# Shaping a minibinder for a sigma-70 region 3 domain protein

The target is an RNA polymerase sigma-70 region 3 domain-containing protein from Myxococcota, possibly just one domain of it.

Target sequence: MSGLRPELAALVEDLVRGTAKGDSITLDAVGEAIGTRAIAPPEIDAMLSAIEARGRRVVSAEGGRGELHLKSVVAAARELRTELGRPPRPDEIAARAGLTTAEVQHALALARIMQR

Starting 94-residue minibinder: SRILRFSAESDAKYANNILILNELRATYSDGGTPKMYEKDGRLFIEVDADNPEAVENMKEILRVFIKRYKNSDDPKVQKMVKGAEEIIKEVESQ

Co-folded model of the target and the binder:
Amino acid sequence: MSGLRPELAALVEDLVRGTAKGDSITLDAVGEAIGTRAIAPPEIDAMLSAIEARGRRVVSAEGGRGELHLKSVVAAARELRTELGRPPRPDEIAARAGLTTAEVQHALALARIMQR
Amino acid sequence: SRILRFSAESDAKYANNILILNELRATYSDGGTPKMYEKDGRLFIEVDADNPEAVENMKEILRVFIKRYKNSDDPKVQKMVKGAEEIIKEVESQ
Repeated sequence: MSGLRPELAALVEDLVRGTAKGDSITLDAVGEAIGTRAIAPPEIDAMLSAIEARGRRVVSAEGGRGELHLKSVVAAARELRTELGRPPRPDEIAARAGLTTAEVQHALALARIMQR
Repeated sequence: SRILRFSAESDAKYANNILILNELRATYSDGGTPKMYEKDGRLFIEVDADNPEAVENMKEILRVFIKRYKNSDDPKVQKMVKGAEEIIKEVESQ
């Protein structure tokens, strides 16, 4: 069973409840639902997979805000990994890159979709 | 340790996708990753052949790129797809 913690599973249920099977859910909506919560990138991937398992498609708007920030988010994350000796949290990346946590989480979700 | 070096003709826009994927794996993976960079229209890759995790990470990054662009009409990206396929084939022949 996927190991989504209860508050993340509840966010997935809220997103799914507002839609029908076959509908699309945007990365913007996922990022807004997460808000400023502490969440690791593997947890983002688990949320996206859970949404897809419920018959919805997760989509990114072309030319969206996540692409605008992606290079700086990835660069800041790599710098922080070296400094901290562990993967950085999204709020730590946000502070380094001069972005909001939501903008960072949106960019990281896009990057996880690029790896799929 | 034995460092394998590859290079391929690249377009800076498409090389950036590969570089981002490598940086993500380097940030969120405990395993080794290849060194990748773009310079003057070429993508360069260096990997420790004696680190199987780094080799696998290199191949997975290239496979993602190939999957995304194999059906593109752009001849520049098709050259990159063929280059990525050749690198995977070469490293698997070790």

The site is largely helical. At the start, the binder's first helix lies against target residues including Leu70, Val74, Arg78, Arg81 and Ala111, while its second helix meets the target's tail, Met114 to Arg116.

Every structure and binding outcome here is computed, and none comes from measurement. Each mutant is made from, and compared with, the best design so far, called the working design.

## 1. L24V and R68Y

Can you determine whether predicted binding rises after the binder replacements L24V and R68Y?

Result: No, it falls sharply, and no reliable complex emerges. Binder Leu24 rests on target Val74 and Ala111, and binder Arg68 hydrogen-bonds to the backbone of target Met114. Valine may be too short, or tyrosine a poor stand-in for arginine. The starting design stays.

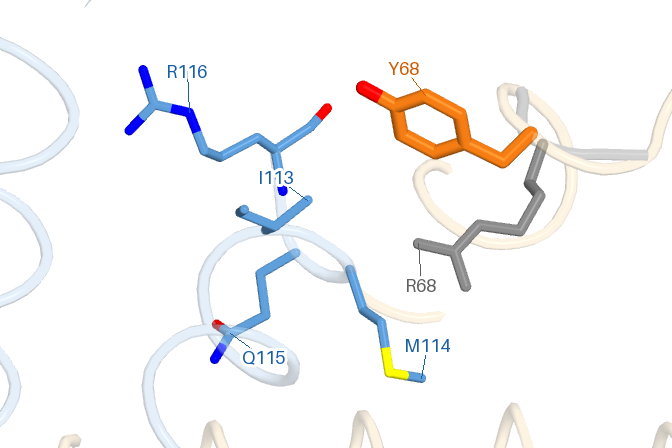
R68Y beside target Met114, Gln115 and Arg116, with the old side chain gray, the new one orange and target residues blue. Dashes in these pictures mark polar contacts in a single prediction; a bond that most other predictions lack is treated as absent in the text.

## 2. T33G and V64S

Do T33G and V64S do anything to predicted binding?

Result: Yes, they strengthen it, and both enter the working design. In the binder's second helix, Val64 only leans on target Gln115, whereas Ser64 hydrogen-bonds to the backbone of target Met114 and Gln115. A small hydroxyl plausibly suits this exposed backbone. Loop position 33 has no lasting contact either way, though an indirect contribution remains possible.

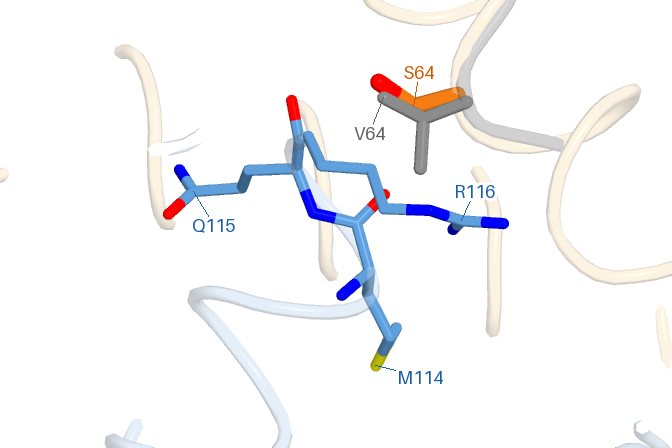
V64S near target Met114, Gln115 and Arg116.

## 3. I18L and I20E

Would you say the I18L, I20E mutant is predicted to bind more tightly or more loosely?

Result: More tightly, so both replacements are kept. Binder position 20 trades isoleucine's contact with target Leu70 for glutamate's with target Lys71, where a negative charge may be welcome. Binder Leu21 gains target Ala111, and binder Leu24 shifts from target Ala111 and Gln115 to Leu108. Position 18 stays off the interface, and its share is unknown.

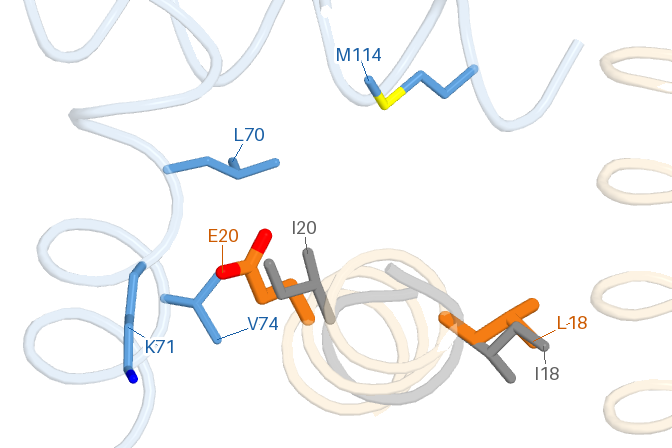
I20E and I18L with target Leu70, Lys71, Val74 and Met114.

## 4. L21I and R68M

Does predicted binding rise after L21I and R68M?

Result: No, it drops steeply, leaving no trustworthy pose. Binder Leu21 fits against target Ala111, Met114 and Gln115, and isoleucine's earlier branch may spoil that fit. Methionine could mimic binder Arg68's packing on target Leu27 and Met114, but not its side-chain hydrogen bonding. Neither replacement is kept.

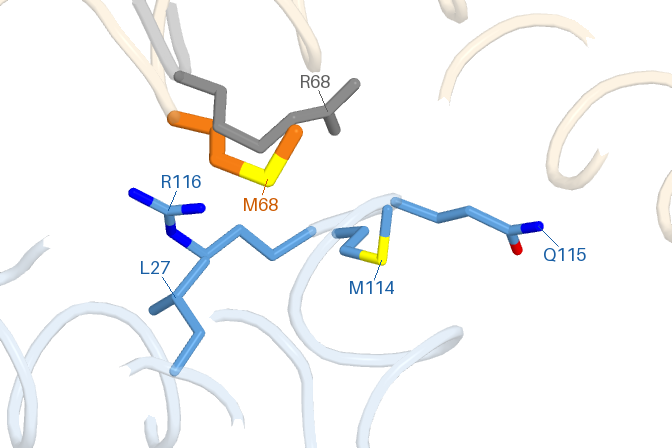
R68M among target Leu27, Met114, Gln115 and Arg116.

## 5. S10A and T27V

Do S10A and T27V change predicted binding at all?

Result: Yes, they improve it, and both are carried forward. Binder Val27 keeps threonine's contacts with target Ala77, Arg81 and Pro88, including a backbone hydrogen bond to Arg81, and adds target Arg78. A methyl in place of a hydroxyl probably suits the carbon-rich stems of these arginines. Loop position 10 makes no persistent contact, but its effect cannot be separated.

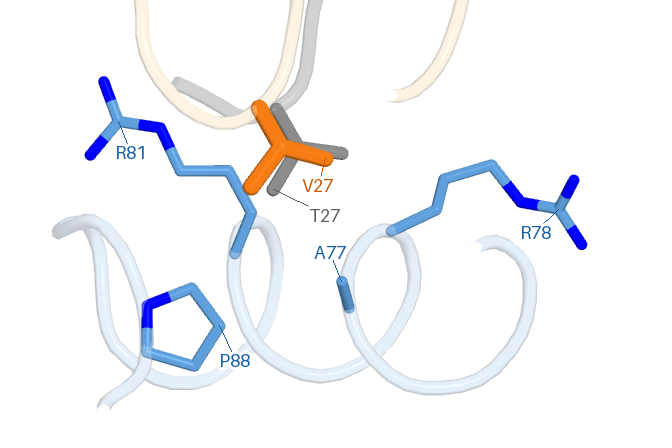
T27V among target Ala77, Arg78, Arg81 and Pro88.

## 6. V27T and S64L

Is the V27T, S64L mutant expected to bind more tightly or more loosely?

Result: Far more loosely, with no dependable pose, so it is dropped. Earlier designs dock with binder Thr27, which points suspicion at Leu64. Leucine is bulkier than serine and cannot supply its hydrogen bond to the backbone of target Gln115.

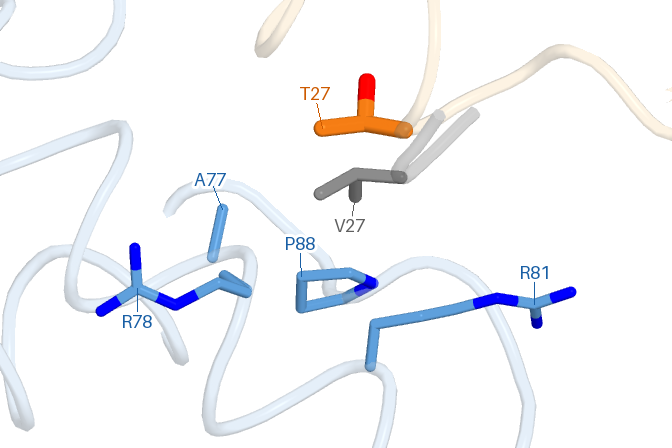
V27T facing target Ala77, Arg78, Arg81 and Pro88.

## 7. K13R and E20F

Can you tell whether predicted binding rises after K13R and E20F?

Result: No, it falls, and the working design stands. Binder Arg13 keeps lysine's salt bridge to target Glu62 and adds target Glu67. Binder Phe20 spreads over target Leu70, Lys71 and Val74. These richer contacts do not explain the decline, although losing the negative charge beside Lys71 might.

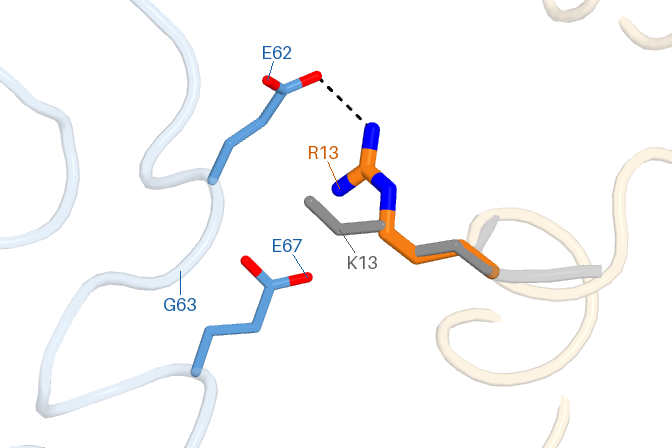
K13R near target Glu62, Gly63 and Glu67.

## 8. R42K and D73K

Do R42K and D73K have any effect on predicted binding?

Result: Not really, they are about neutral and are not adopted. Binder position 42, on a strand, has no regular target contact. Loop residue Asp73 only grazes target Arg57, and lysine loses even that. Binder Lys67 also gives up its hydrogen bond to target Arg116, apparently at little cost.

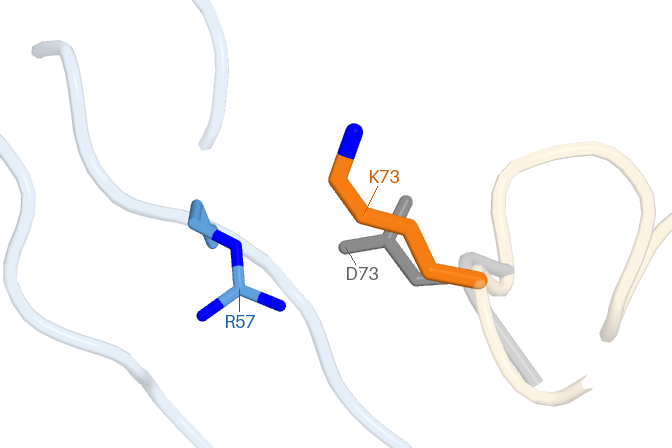
D73K and target Arg57.

## 9. Y28V and I61N

Would you expect the Y28V, I61N mutant to bind more tightly or more loosely?

Result: Much more loosely in the prediction, so it is set aside. Binder Tyr28 packs against target Pro87, a favorable pairing of rings, whereas valine only brushes Pro87 and Arg81. Asn61 loses isoleucine's faint touch on target Gln115. Binder Val27, Arg68 and Tyr69 also shed contacts, suggesting a wider loosening.

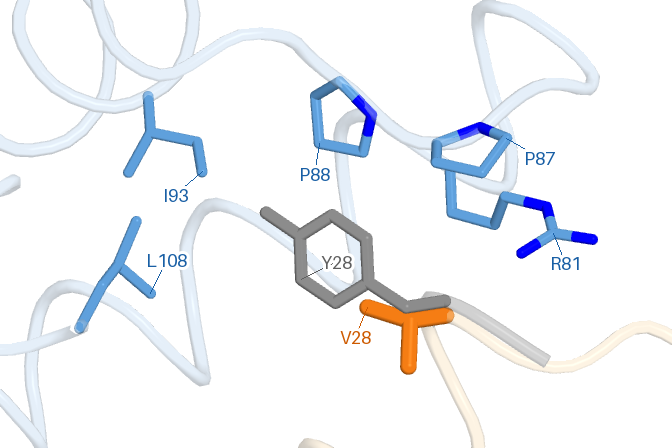
Y28V with target Arg81, Pro87, Pro88, Ile93 and Leu108.

## 10. E20Y and Y69D

Does predicted binding go up after E20Y and Y69D?

Result: No, it goes down, and neither is kept. Binder Tyr20 covers target Leu70, Lys71 and Val74, as phenylalanine does, again without a net benefit. In the second helix, Asp69 loses tyrosine's packing and hydrogen bond with target Ser60. Either replacement could be responsible.

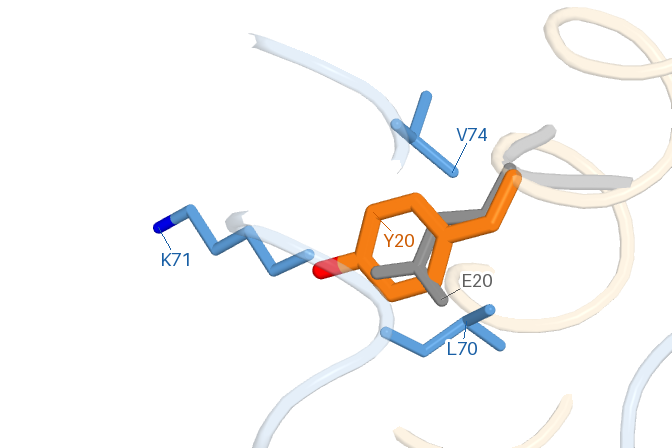
E20Y beside target Leu70, Lys71 and Val74.

## 11. E23D and L24K

Do E23D and L24K do anything to predicted binding?

Result: Yes, they weaken it greatly, and the mutant, lacking a credible pose, is discarded. Binder Glu23 lies on target Val74 and forms a salt bridge with target Arg78, which the shorter aspartate may struggle to reach. Lysine brings a charge to where binder Leu24 meets the nonpolar target residues Val74 and Leu108.

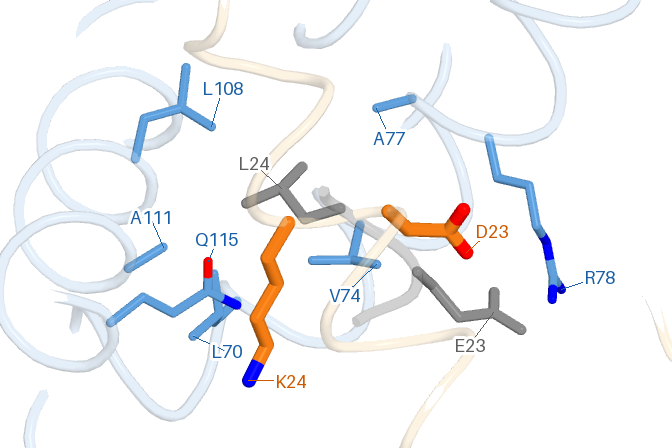
L24K and E23D near target Val74, Arg78, Leu108 and Ala111.

## 12. L24H and Y69E

Is the L24H, Y69E mutant modelled as a tighter or a looser binder?

Result: A far looser one, without a settled pose, so the working design remains. Histidine sets a polar ring at binder position 24, probably a poor match for target Val74 and Leu108. Glutamate removes the binder tyrosine that meets target Ser60.

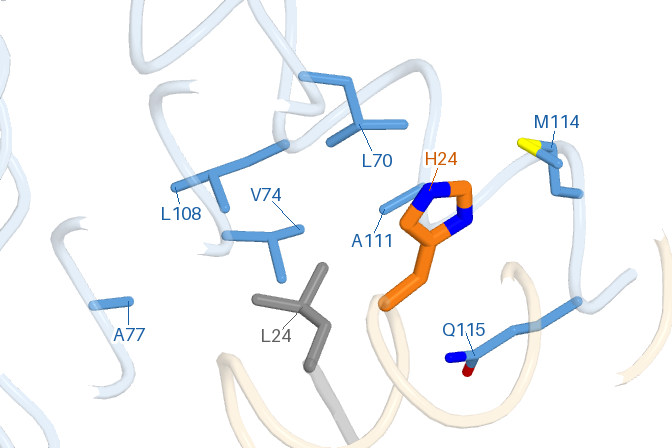
L24H among target Val74, Leu108 and Ala111.

## 13. L21N and L24A

Can you determine whether predicted binding rises after L21N and L24A?

Result: No, it plunges, no reliable pose is found, and both are rejected. These binder leucines sit a helical turn apart and together cover target Val74, Leu108, Ala111, Met114 and Gln115. Polar asparagine and tiny alanine probably leave this mostly greasy surface poorly filled.

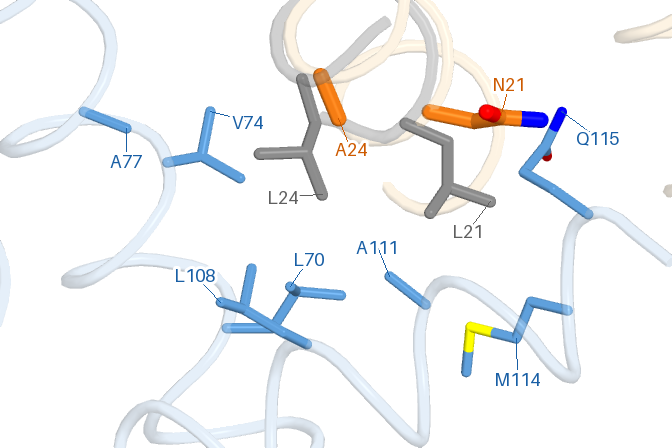
L24A and L21N with target Val74, Leu108, Ala111, Met114 and Gln115.

## 14. L21P and R68L

Do L21P and R68L alter predicted binding?

Result: Yes, they weaken it severely, with no convincing complex, and are left behind. Proline lacks a backbone NH and may distort the first helix where binder Leu21 meets target Ala111, Met114 and Gln115. Leucine's side chain cannot reproduce binder Arg68's hydrogen bond to target Met114.

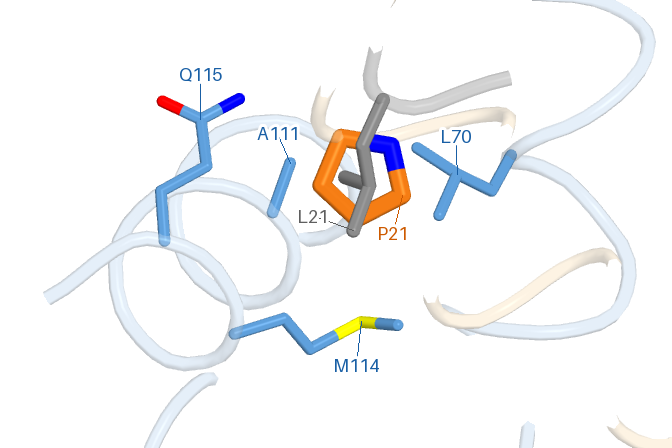
L21P near target Leu70, Ala111, Met114 and Gln115.

## 15. L24W and V27A

Would you judge the L24W, V27A mutant tighter or looser in predicted binding?

Result: Much looser, with its placement uncertain, so it is not retained. Tryptophan may overcrowd binder Leu24's space by target Val74 and Leu108, while alanine offers less than binder Val27 to target Ala77, Arg78, Arg81 and Pro88. Being nonpolar seems insufficient without the matching size.

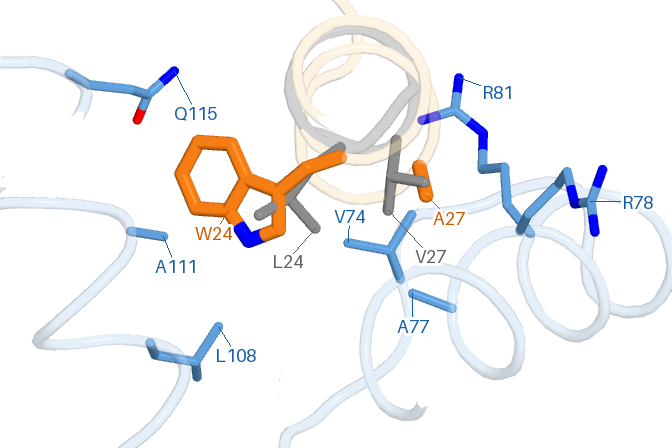
L24W and V27A with target Val74, Ala77, Arg78, Arg81 and Leu108.

## 16. E23P and Y69V

Does predicted binding climb after E23P and Y69V?

Result: No, it falls a long way, no dependable pose survives, and the working design holds. Proline removes the binder charge that pairs with target Arg78 and risks kinking the first helix. Valine lacks the reach and hydroxyl that binder Tyr69 offers target Ser60.

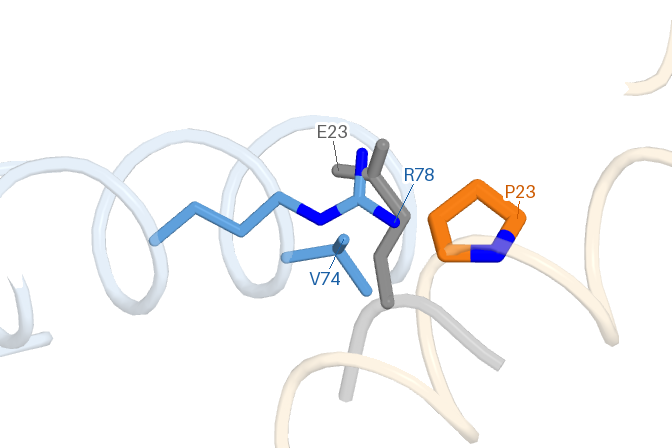
E23P beside target Val74 and Arg78.

## 17. D30I and Y69L

Do D30I and Y69L make any difference to predicted binding?

Result: Yes, they reduce it greatly, so neither is adopted. Binder Asp30, in the loop after the first helix, forms a salt bridge with target Arg81, and binder Tyr69 hydrogen-bonds to target Ser60. Neither new side chain holds a target contact, suggesting that at least one of these polar links matters.

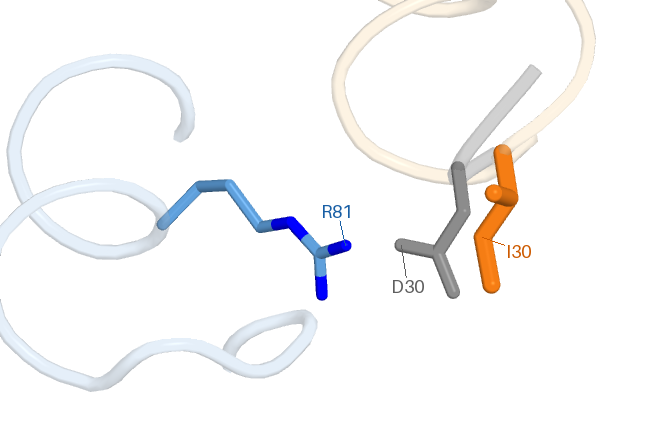
D30I and target Arg81.

## 18. I61E and R68K

Is the I61E, R68K mutant predicted to hold the target more tightly or more loosely?

Result: Far more loosely, and it is dropped. Binder Lys68 keeps arginine's charge but only skims target Met114, losing the hydrogen bond and the packing on target Leu27. Charge alone therefore seems inadequate. Glu61 may also hurt, as it loses isoleucine's light contact with target Gln115. Nearby, binder Lys67 lets go of target Arg116.

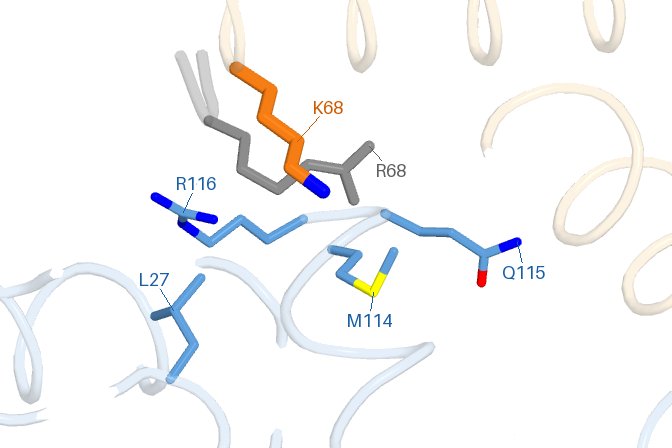
R68K among target Leu27, Met114, Gln115 and Arg116.

## 19. N17R and S64V

Can you tell whether predicted binding rises after N17R and S64V?

Result: No, it falls heavily, no trustworthy pose remains, and both are rejected. Binder Val64 gives up serine's hydrogen bond to target Gln115, yet the starting design docks with valine there. The long arginine may therefore share the blame, perhaps crowding target Leu70 and Met114, which binder Asn17 only grazes.

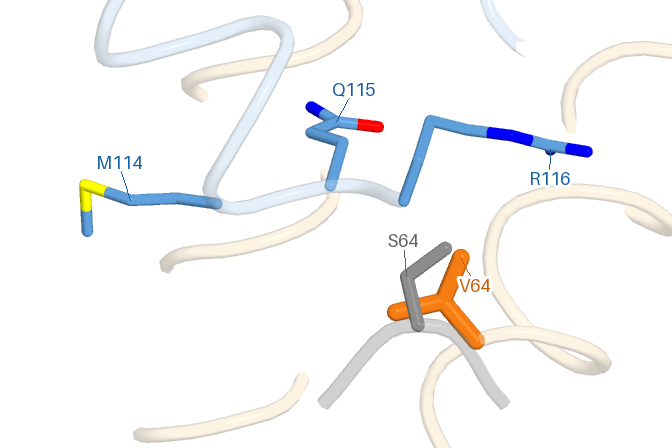
S64V near target Met114, Gln115 and Arg116.

## What the target favors

The best design overall comes from mutant 5 and carries S10A, I18L, I20E, T27V, T33G and V64S. Its predicted binding is far better than the starting design's, and its interface is modelled with confidence.

Final sequence: SRILRFSAEADAKYANNLLELNELRAVYSDGGGPKMYEKDGRLFIEVDADNPEAVENMKEILRSFIKRYKNSDDPKVQKMVKGAEEIIKEVESQ

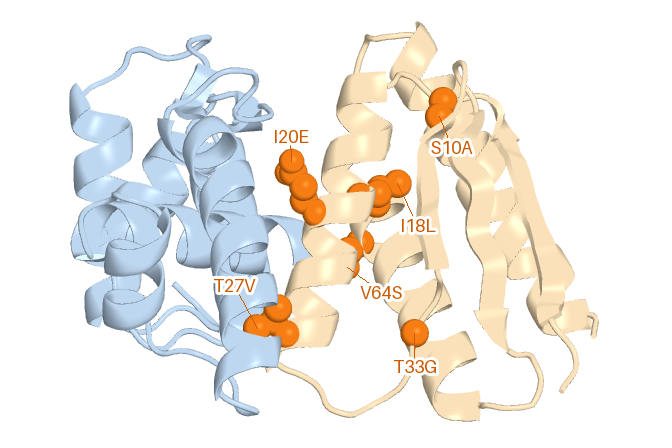
The final complex, with the target pale blue, the binder pale orange and side chains that differ from the start as orange spheres.

Because the replacements come in pairs, each positional preference is an inference. In the binder's first helix, the predictions favor a closely fitted nonpolar core: Leu21 against target Ala111 and Met114, Leu24 against target Val74 and Leu108, Val27 among target Ala77, Arg78, Arg81 and Pro88, and Tyr28 on target Pro87. Around it they favor acidic residues, with binder Glu20, Glu23 and Asp30 facing target Lys71, Arg78 and Arg81, respectively.

In the second helix, they favor hydrogen bonders: small Ser64 and long Arg68 for the backbone of the target's tail, and Tyr69 for target Ser60.

The predictions argue against resizing or polarizing the core leucines, putting proline in the first helix, placing aromatic rings at binder position 20, and stripping out these polar links. Even conservative swaps, such as lysine for binder Arg68, call for caution, and extra contacts alone do not guarantee better predicted binding.